# Designing a minibinder for glycine cleavage system H protein

A lone tyrosine is the only aromatic residue at this site on the glycine cleavage system H protein of a Chlamydiota bacterium. Around it lie valines, small residues and many acidic side chains.

Target sequence: MKYTESHEWVSIDGDHAIVGISNYAQKELGEIVYIELPRIGHQIRANEEAVVIESSKAAADIYSPMSGEITEVNKLLAKSPEKVNQSAEKEGWLFKLKITHPPEYEKLMDEAAYLSFIGDVETT

Starting minibinder, 68 residues: QPPRYILVVFRDRRGNVHIYLTVDRPGSRRERRRLARVFRRRLRELGVTDPEELRRLFREFFDLLRRQ

Structure prediction before any mutation:
Amino acid sequence: MKYTESHEWVSIDGDHAIVGISNYAQKELGEIVYIELPRIGHQIRANEEAVVIESSKAAADIYSPMSGEITEVNKLLAKSPEKVNQSAEKEGWLFKLKITHPPEYEKLMDEAAYLSFIGDVETT
Amino acid sequence: QPPRYILVVFRDRRGNVHIYLTVDRPGSRRERRRLARVFRRRLRELGVTDPEELRRLFREFFDLLRRQ
């Protein structure tokens, strides 16, 4: 599993990637009340806006870590967006894509680098 | 040319929140997000803070927007 500086995670499953937000990000957002998921079949580029999360405090754009075709969305989030608060890095996944540019994964932070990154953000 | 919209959000004397939304044509993702920010501000002004109520009202708002 790897992470972006905007707090998305990506996990590789064969020729597909699974995308969500980090546990850090869901804590910063607060209680999530609505999630706008991407359209299946949409061709998305790395760093393109994919998801909008509405919380009680604010709205956040969620960017795709990788380029690909959206193949699946987490349908449970339409009725239960709080699943992201409860299990951001497991059951609270947002969408899946078929990978079109595999080298994009190598540029992302591993967990150790990400934990160091959010440690610096919190102290500055 | 951006779409024209009318958004009215009010609380009746029984405390129920009502949403009336009319949009003359579908808007871009950016325009829908702008309208959602206006909607959130209106809910905050009405004192809506309960997560379950917010969740229901946001679902209703986006359902209305989609039907336009």
């Amino acid at each position: 599993m790897k992470y972006t500086e905007s707090h998305e995670w990506v996990s590789i499953d064969g020729d597909h990637a699974i995308v969500g937000i980090s546990n850090y990000a869901q804590k910063e957002l607060g209680e999530i009340v609505y999630i706008e998921l991407p359209r299946i079949g949409h061709q998305i580029r790395a760093n393109e806006e994919a998801v909008v999360i509405e919380s009680s405090k604010a709205a956040a754009d969620i960017y795709s870590p990788m380029s690909g075709e959206i193949t699946e969305v987490n349908k449970l989030l339409a009725k239960s967006p709080e699943k992201v608060n409860q299990s951001a890095e497991k059951e609270g996944w947002l969408f899946k894509l078929k990978i079109t540019h595999p080298p994009e994964y190598e540029k992302l932070m591993d967990e150790a680098a990400y934990l160091s990154f959010i440690g610096d953000v919190e102290t500055t | 040319q951006p779409p024209r919209y009318i958004l009215v959000v009010f609380r009746d004397r029984r405390g129920n929140v009502h949403i009336y939304l009319t949009v003359d044509r579908p808007g871009s993702r950016r325009e829908r997000r702008r309208l959602a920010r206006v909607f959130r501000r209106r809910l905050r002004e009405l004192g809506v803070t309960d997560p379950e109520e917010l969740r229901r009202l946001f679902r209703e708002f986006f359902d209305l927007l989609r039907r336009q």

All structures here are computed, and each change's effect is inferred from how a prediction model rates the interface, not from measurement.

Initially, arginines on the binder's first helix pair with target Glu36, Glu49, Glu54 and Asp61, while its second helix lies across target Val33 and Tyr34. Each candidate modifies the working design, the best so far, and is compared with it. Substitutions always refer to the binder.

## Candidate 1

Q: What does Ala36Glu/Arg40Asp/Pro51Asp do?

A: Predicted affinity is lower, and no reliable complex emerges. Originally, Arg40 forms a salt bridge with target Glu54, Ala36 grazes that residue, and Pro51 rests against target Glu31. Each substitution puts an acid near an acid, so repulsion is plausible, though their effects cannot be separated.

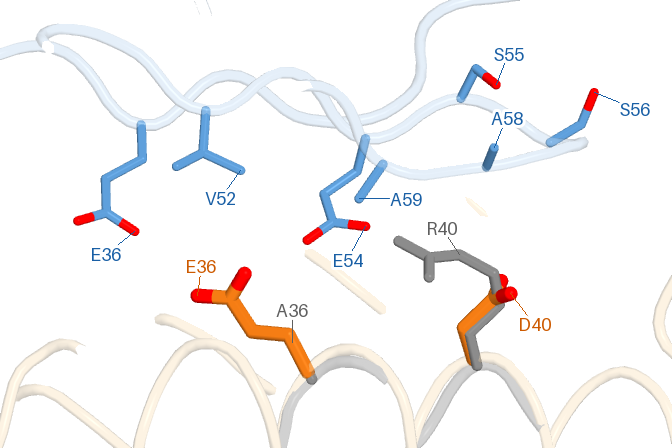
Arg40Asp and Ala36Glu, overlaid on the earlier pose near target Glu54 and Ala58, with old side chains gray, new ones orange and target residues blue. Throughout, dashed lines are the polar contacts of just the one model drawn; a bond that most other predictions lack is treated as absent in the text.

## Candidate 2

Q: How does Arg33Lys/Leu54Met/Phe62Tyr fare?

A: It is predicted to improve binding and becomes the working design. Lys33 gives up packing against target Val52 but pairs with Glu49 as well as Asp61. Met54 keeps leucine's contacts with target Val33 and Ser56. Tyr62 still packs against target Tyr34 and adds a hydrogen bond to Glu54, which phenylalanine cannot make.

Binder Arg40 also leaves target Ala59 and gains hydrogen bonds to the backbone of Ser55 and Ala58. The added polar contacts may explain the gain, but no substitution is tested alone.

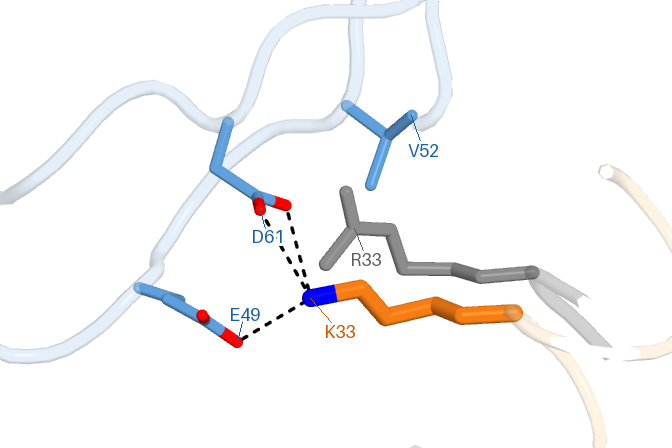
Arg33Lys with target Glu49, Val52 and Asp61.

## Candidate 3

Q: What follows from Asp63Glu?

A: Predicted affinity is about the same, so it is not kept. This second-helix position retains its charge and has no steady target contact with either acid.

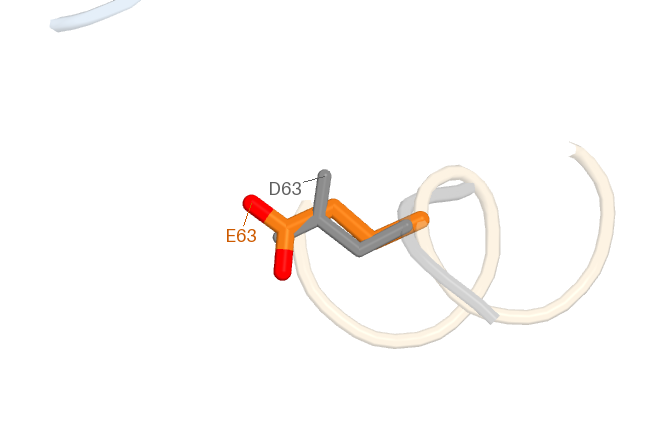
Asp63Glu, with no target residue close enough to draw.

## Candidate 4

Q: What is the effect of Arg40Met?

A: It is predicted to impair binding, and the model cannot place the binder confidently. Methionine is long and flexible, but it can replace neither the salt bridge to target Glu54 nor the backbone hydrogen bonds to Ser55 and Ala58. Arginine's charged tip therefore appears important.

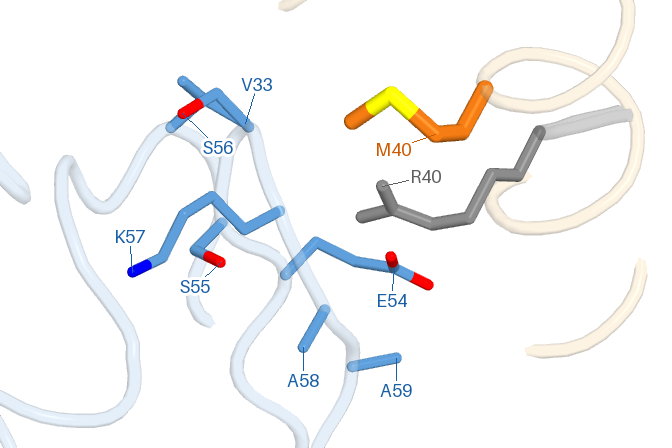
Arg40Met with target Glu54, Ser55, Ala58 and Ala59.

## Candidate 5

Q: How does Pro51Val compare?

A: Predicted affinity is higher, and Val51 is carried forward. Both residues pack against target Glu31, so the contacts do not explain the gain. Valine may suit the backbone of the second helix better here.

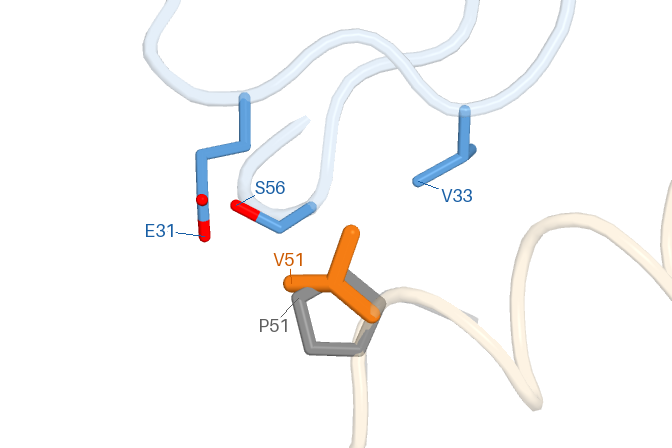
Pro51Val with target Glu31, Val33 and Ser56.

## Candidate 6

Q: What comes of Phe10Tyr/Arg29Lys/Leu35Ile/Val38Ala?

A: The set is predicted to improve binding and joins the working design. Where Arg29 paired with target Glu49, Lys29 pairs with Glu48 and hydrogen-bonds to the Glu49 backbone. Binder Arg66 also gains a salt bridge with target Glu36.

Position 10 in the first strand and positions 35 and 38 in the first helix have no steady target contact before or after. They could act through the fold, so the credit belongs to the group.

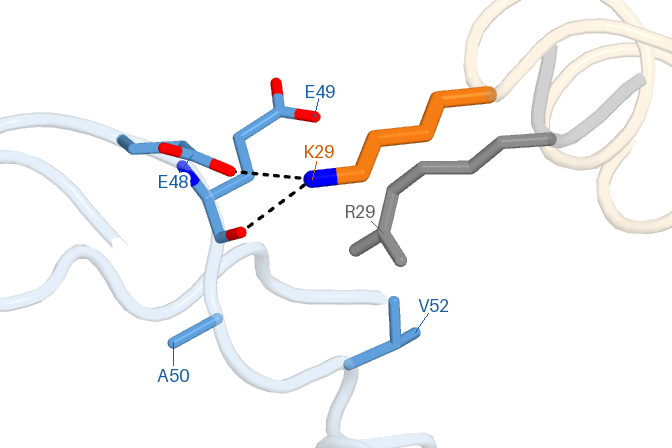
Arg29Lys with target Glu48 and Glu49.

## Candidate 7

Q: What happens with Arg32Pro?

A: Predicted affinity is much lower, with no dependable binding pose. Arg32 formed a salt bridge with target Glu36. Proline removes that charge and lacks the backbone NH used in helical hydrogen bonding, so it may also distort the first helix.

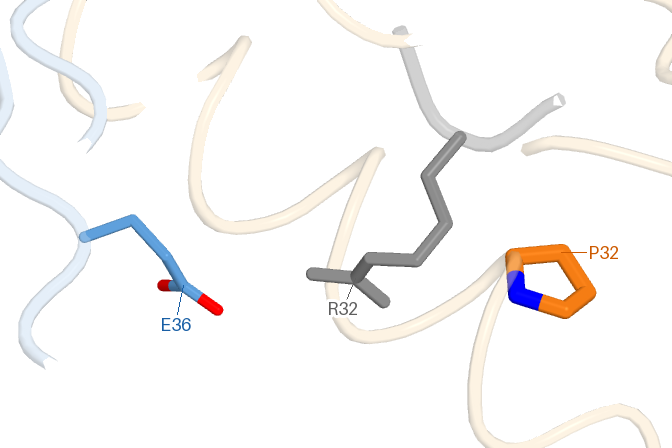
Arg32Pro, overlaid on the earlier pose beside target Glu36.

## Candidate 8

Q: What does Arg44Glu do?

A: Predicted affinity barely moves, and Arg44 stays. Neither side chain at this first-helix position steadily touches the target, which probably explains why a charge reversal is tolerated.

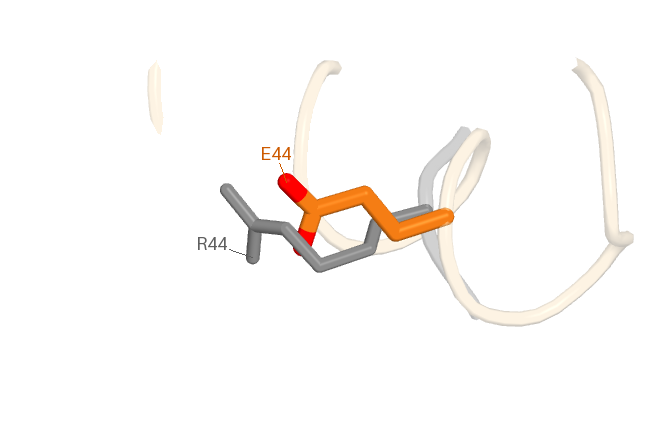
Arg44Glu, with no target residue within drawing range.

## Candidate 9

Q: How does Tyr62Leu fare?

A: It is predicted to impair binding severely, leaving the complex uncertain. Tyr62 packed against target Tyr34 and Glu54 and hydrogen-bonded to the latter. Leucine has neither ring nor hydroxyl. Since phenylalanine supported a pose in the starting design, the ring may be the greater loss.

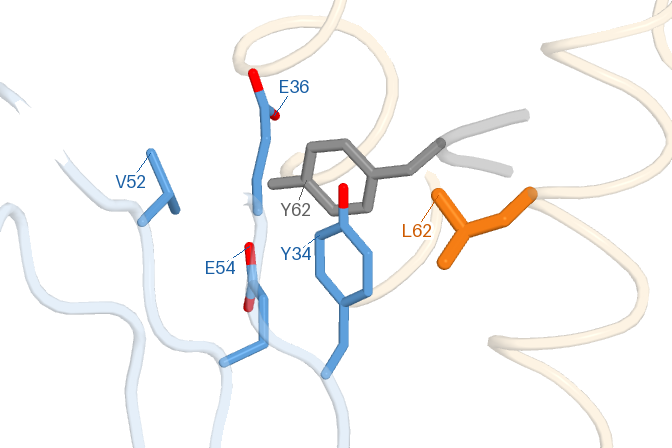
Tyr62Leu with target Tyr34, Glu36, Val52 and Glu54.

## Candidate 10

Q: What is the effect of Arg41Gln?

A: Predicted affinity is essentially unchanged, so the working design stands. Although it neighbors binder Arg40, position 41 makes no lasting target contact with either residue, and its charge seems dispensable.

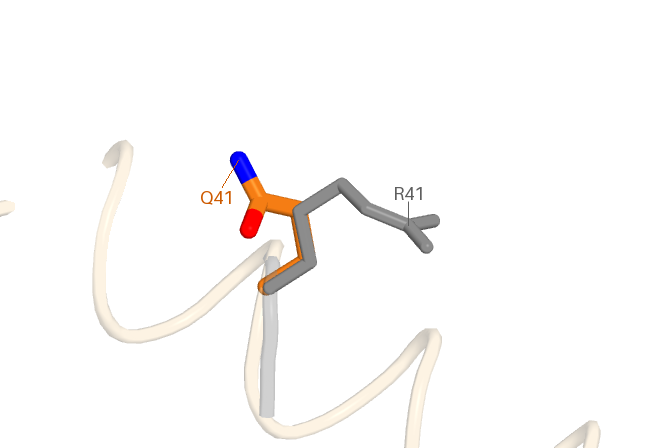
Arg41Gln, with no target residue near enough to show.

## Candidate 11

Q: What follows from Lys33Pro/Ala36Met/Val51Ile/Arg55Gln?

A: Predicted affinity stays about level, and the set is not adopted. Pro33 loses the salt bridges to target Glu49 and Asp61, and Met36 makes no steady contact where alanine grazed target Glu54. Gln55 keeps target Val33 but loses Glu82 and the hydrogen bond to the Ile32 backbone. Ile51 reaches target Val33 as well as Glu31.

Binder Arg40 trades its backbone hydrogen bonds for packing on target Glu54 and Ala59, and binder Arg32 loses its salt bridge. New packing may offset these losses, but the contacts do not fully explain the tie. The result also suggests that Arg32Pro cost more than just a salt bridge.

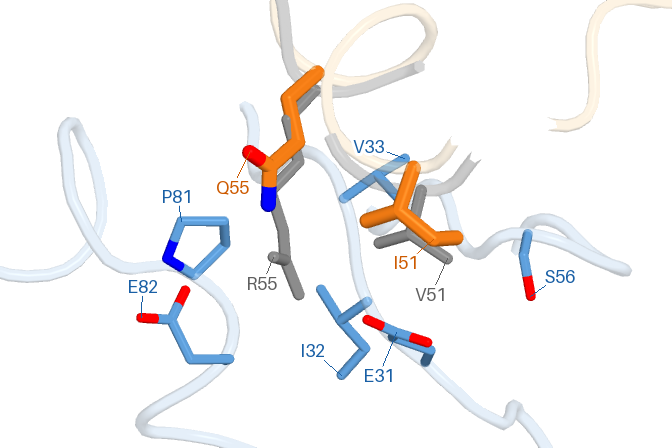
Arg55Gln and Val51Ile with target Glu31, Ile32, Val33 and Glu82.

## Candidate 12

Q: How does Gln1Ser/Glu31Asp/Arg41Gln compare?

A: There is no clear shift in predicted affinity, and none is kept. These positions, at the binder's N-terminus and in its first helix, lack steady target contacts before and after.

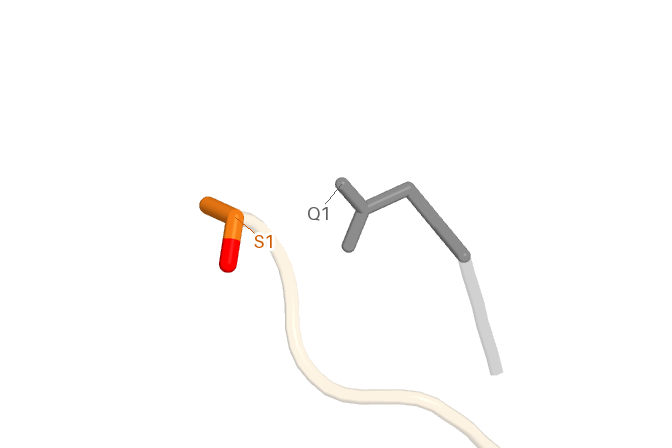
Gln1Ser, with the old binder overlaid on the new pose and no target residue close enough to draw.

## Candidate 13

Q: What comes of Lys33Arg/Arg40Phe/Met54Phe/Arg59Phe?

A: Predicted affinity is far lower, and no trustworthy pose remains. Arg33 preserves the charge that faced target Glu49 and Asp61, but Phe40 cannot make arginine's polar contacts around target Glu54. Rigid rings also replace Met54, against target Val33 and Ser56, and Arg59, against target Tyr34. Losing Arg40 is a likely contributor, given candidate 4.

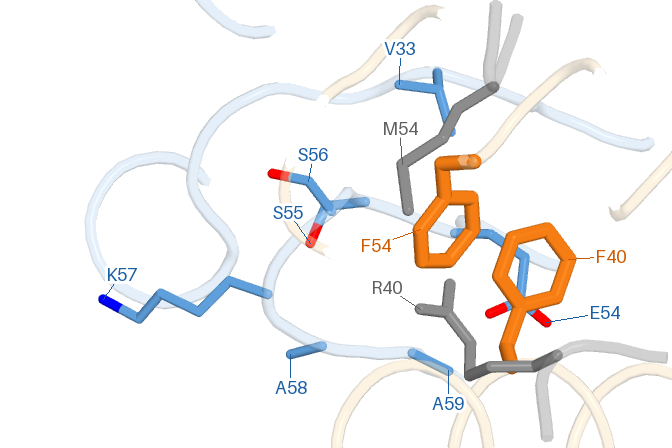
Arg40Phe and Met54Phe with target Val33, Glu54, Ser56 and Ala58.

## Candidate 14

Q: What happens with Arg40Leu/Arg59Ala/Arg67Gln?

A: The combination is predicted to impair binding greatly, with no confident placement. Leucine cannot pair with target Glu54, and alanine is probably too short to reach target Tyr34. Arg67 had no steady target contact, making the other substitutions the likelier causes.

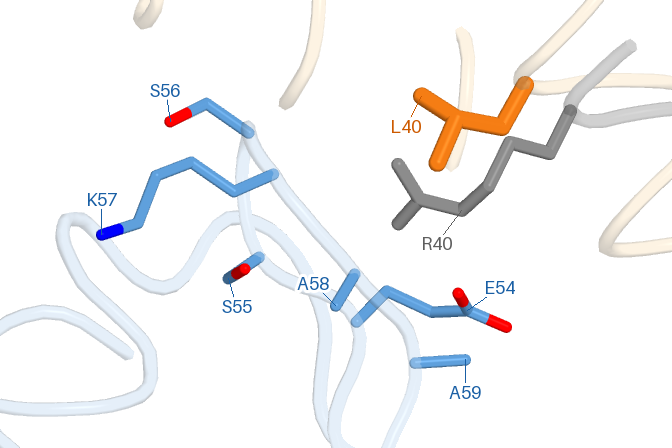
Arg40Leu with target Glu54, Ser55 and Ala58.

## Candidate 15

Q: What does Asn16Arg do?

A: Predicted affinity is similar, so Asn16 remains. This second-strand position has no steady target contact either way, and the added positive charge finds no acidic partner there.

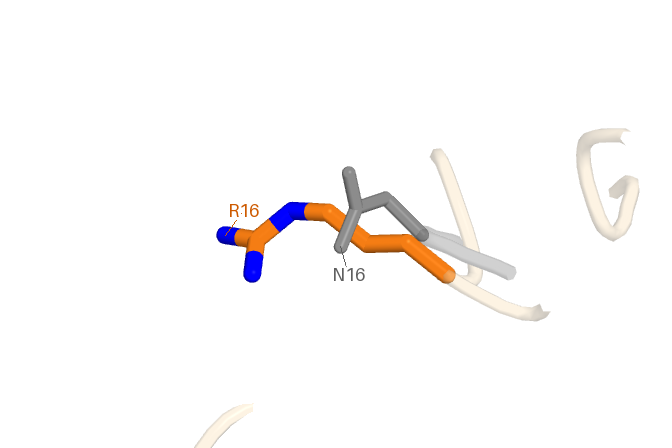
Asn16Arg, with no target residue in drawing range.

## Candidate 16

Q: How does Val8Glu fare?

A: It is predicted to improve binding and enters the working design. Neither residue at this first-strand position steadily touches the target, so contacts offer no explanation. An indirect effect on the arginine-rich binder's fold or charge balance is possible.

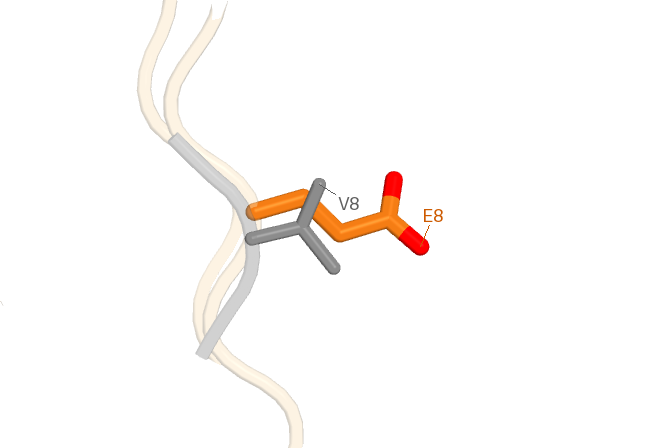
Val8Glu, with no target residue close enough to show.

## Candidate 17

Q: What is the effect of Arg59Leu?

A: Predicted affinity is much lower, and the pose becomes unreliable. Arg59 packed against target Tyr34 without a salt bridge. Its reach, or the attraction between a cation and an aromatic ring, may be what leucine lacks. This also fits the candidates carrying phenylalanine or alanine here.

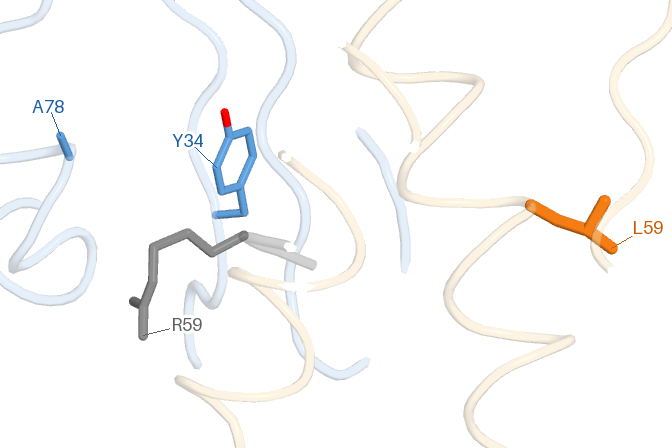
Arg59Leu, overlaid on the earlier pose near target Tyr34 and Ala78.

## Candidate 18

Q: What follows from Thr22Glu?

A: Predicted affinity holds roughly steady, and Thr22 stays. Neither residue at this second-strand position makes a persistent target contact, so the new charge apparently matters little.

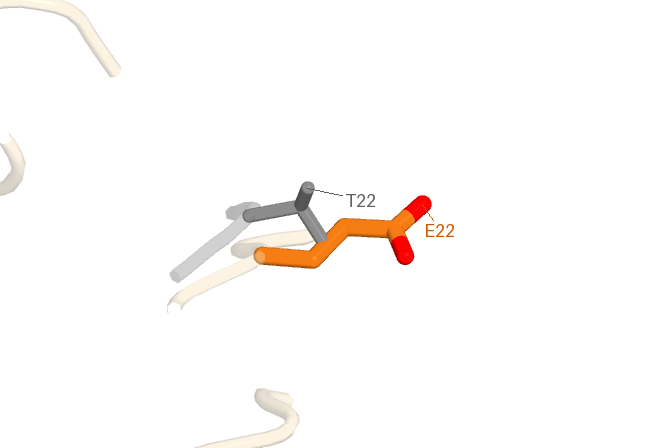
Thr22Glu, with no target residue near enough to draw.

## Candidate 19

Q: How does Lys33Arg/Ala36Arg/Arg40Ser compare?

A: Predicted affinity is far lower. Arg33 keeps the salt bridges to target Glu49 and Asp61. Arg36, replacing an alanine that grazed target Glu54, packs against Val52 and pairs with Asp61. Ser40, however, only brushes target Glu54, losing the salt bridge and backbone hydrogen bonds. An arginine one turn away apparently cannot stand in for Arg40.

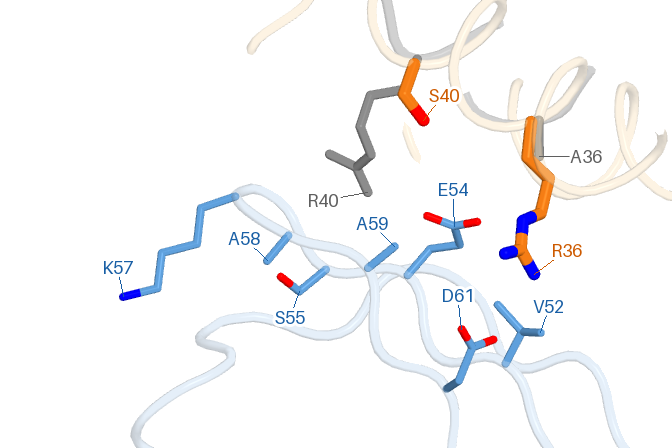
Arg40Ser and Ala36Arg with target Val52, Glu54, Ala58 and Asp61.

## What the target wants

Candidate 16 is the best overall, combining its substitution with those of candidates 2, 5 and 6. Its modelled interface is confident, and its predicted affinity is far higher than the starting design's.

Final sequence: QPPRYILEVYRDRRGNVHIYLTVDRPGSKRERKRIARAFRRRLRELGVTDVEEMRRLFREFYDLLRRQ

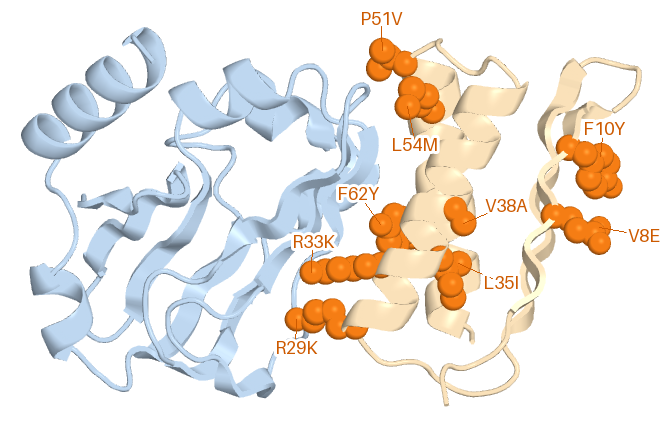
The final complex, with the target pale blue, the binder pale orange and side chains that differ from the start as orange spheres.

On the binder's first helix, the predictions favor positive side chains facing the target's acids. The clearest case is Arg40, which engages target Glu54 and the nearby backbone. Arg32 meets target Glu36, while Lys29 and Lys33 serve the patch around target Glu49 and Asp61, though these pairings are less clearly required.

On the second helix, they favor nonpolar Val51 and Met54 against target Glu31 and Val33, respectively, and aromatic Phe58 and Tyr62 across target Tyr34 and Glu54. Arg59 and Arg66 also meet target Tyr34, and Arg55 pairs with target Glu82. Positions 58 and 66 are never varied, so their roles rest on contacts alone.

The predictions argue against replacing Arg40, putting leucine at 59 or 62, placing proline at 32, or crowding acids against the target's own. Most substitutions away from the interface change little, with Glu8 a favored but unexplained exception.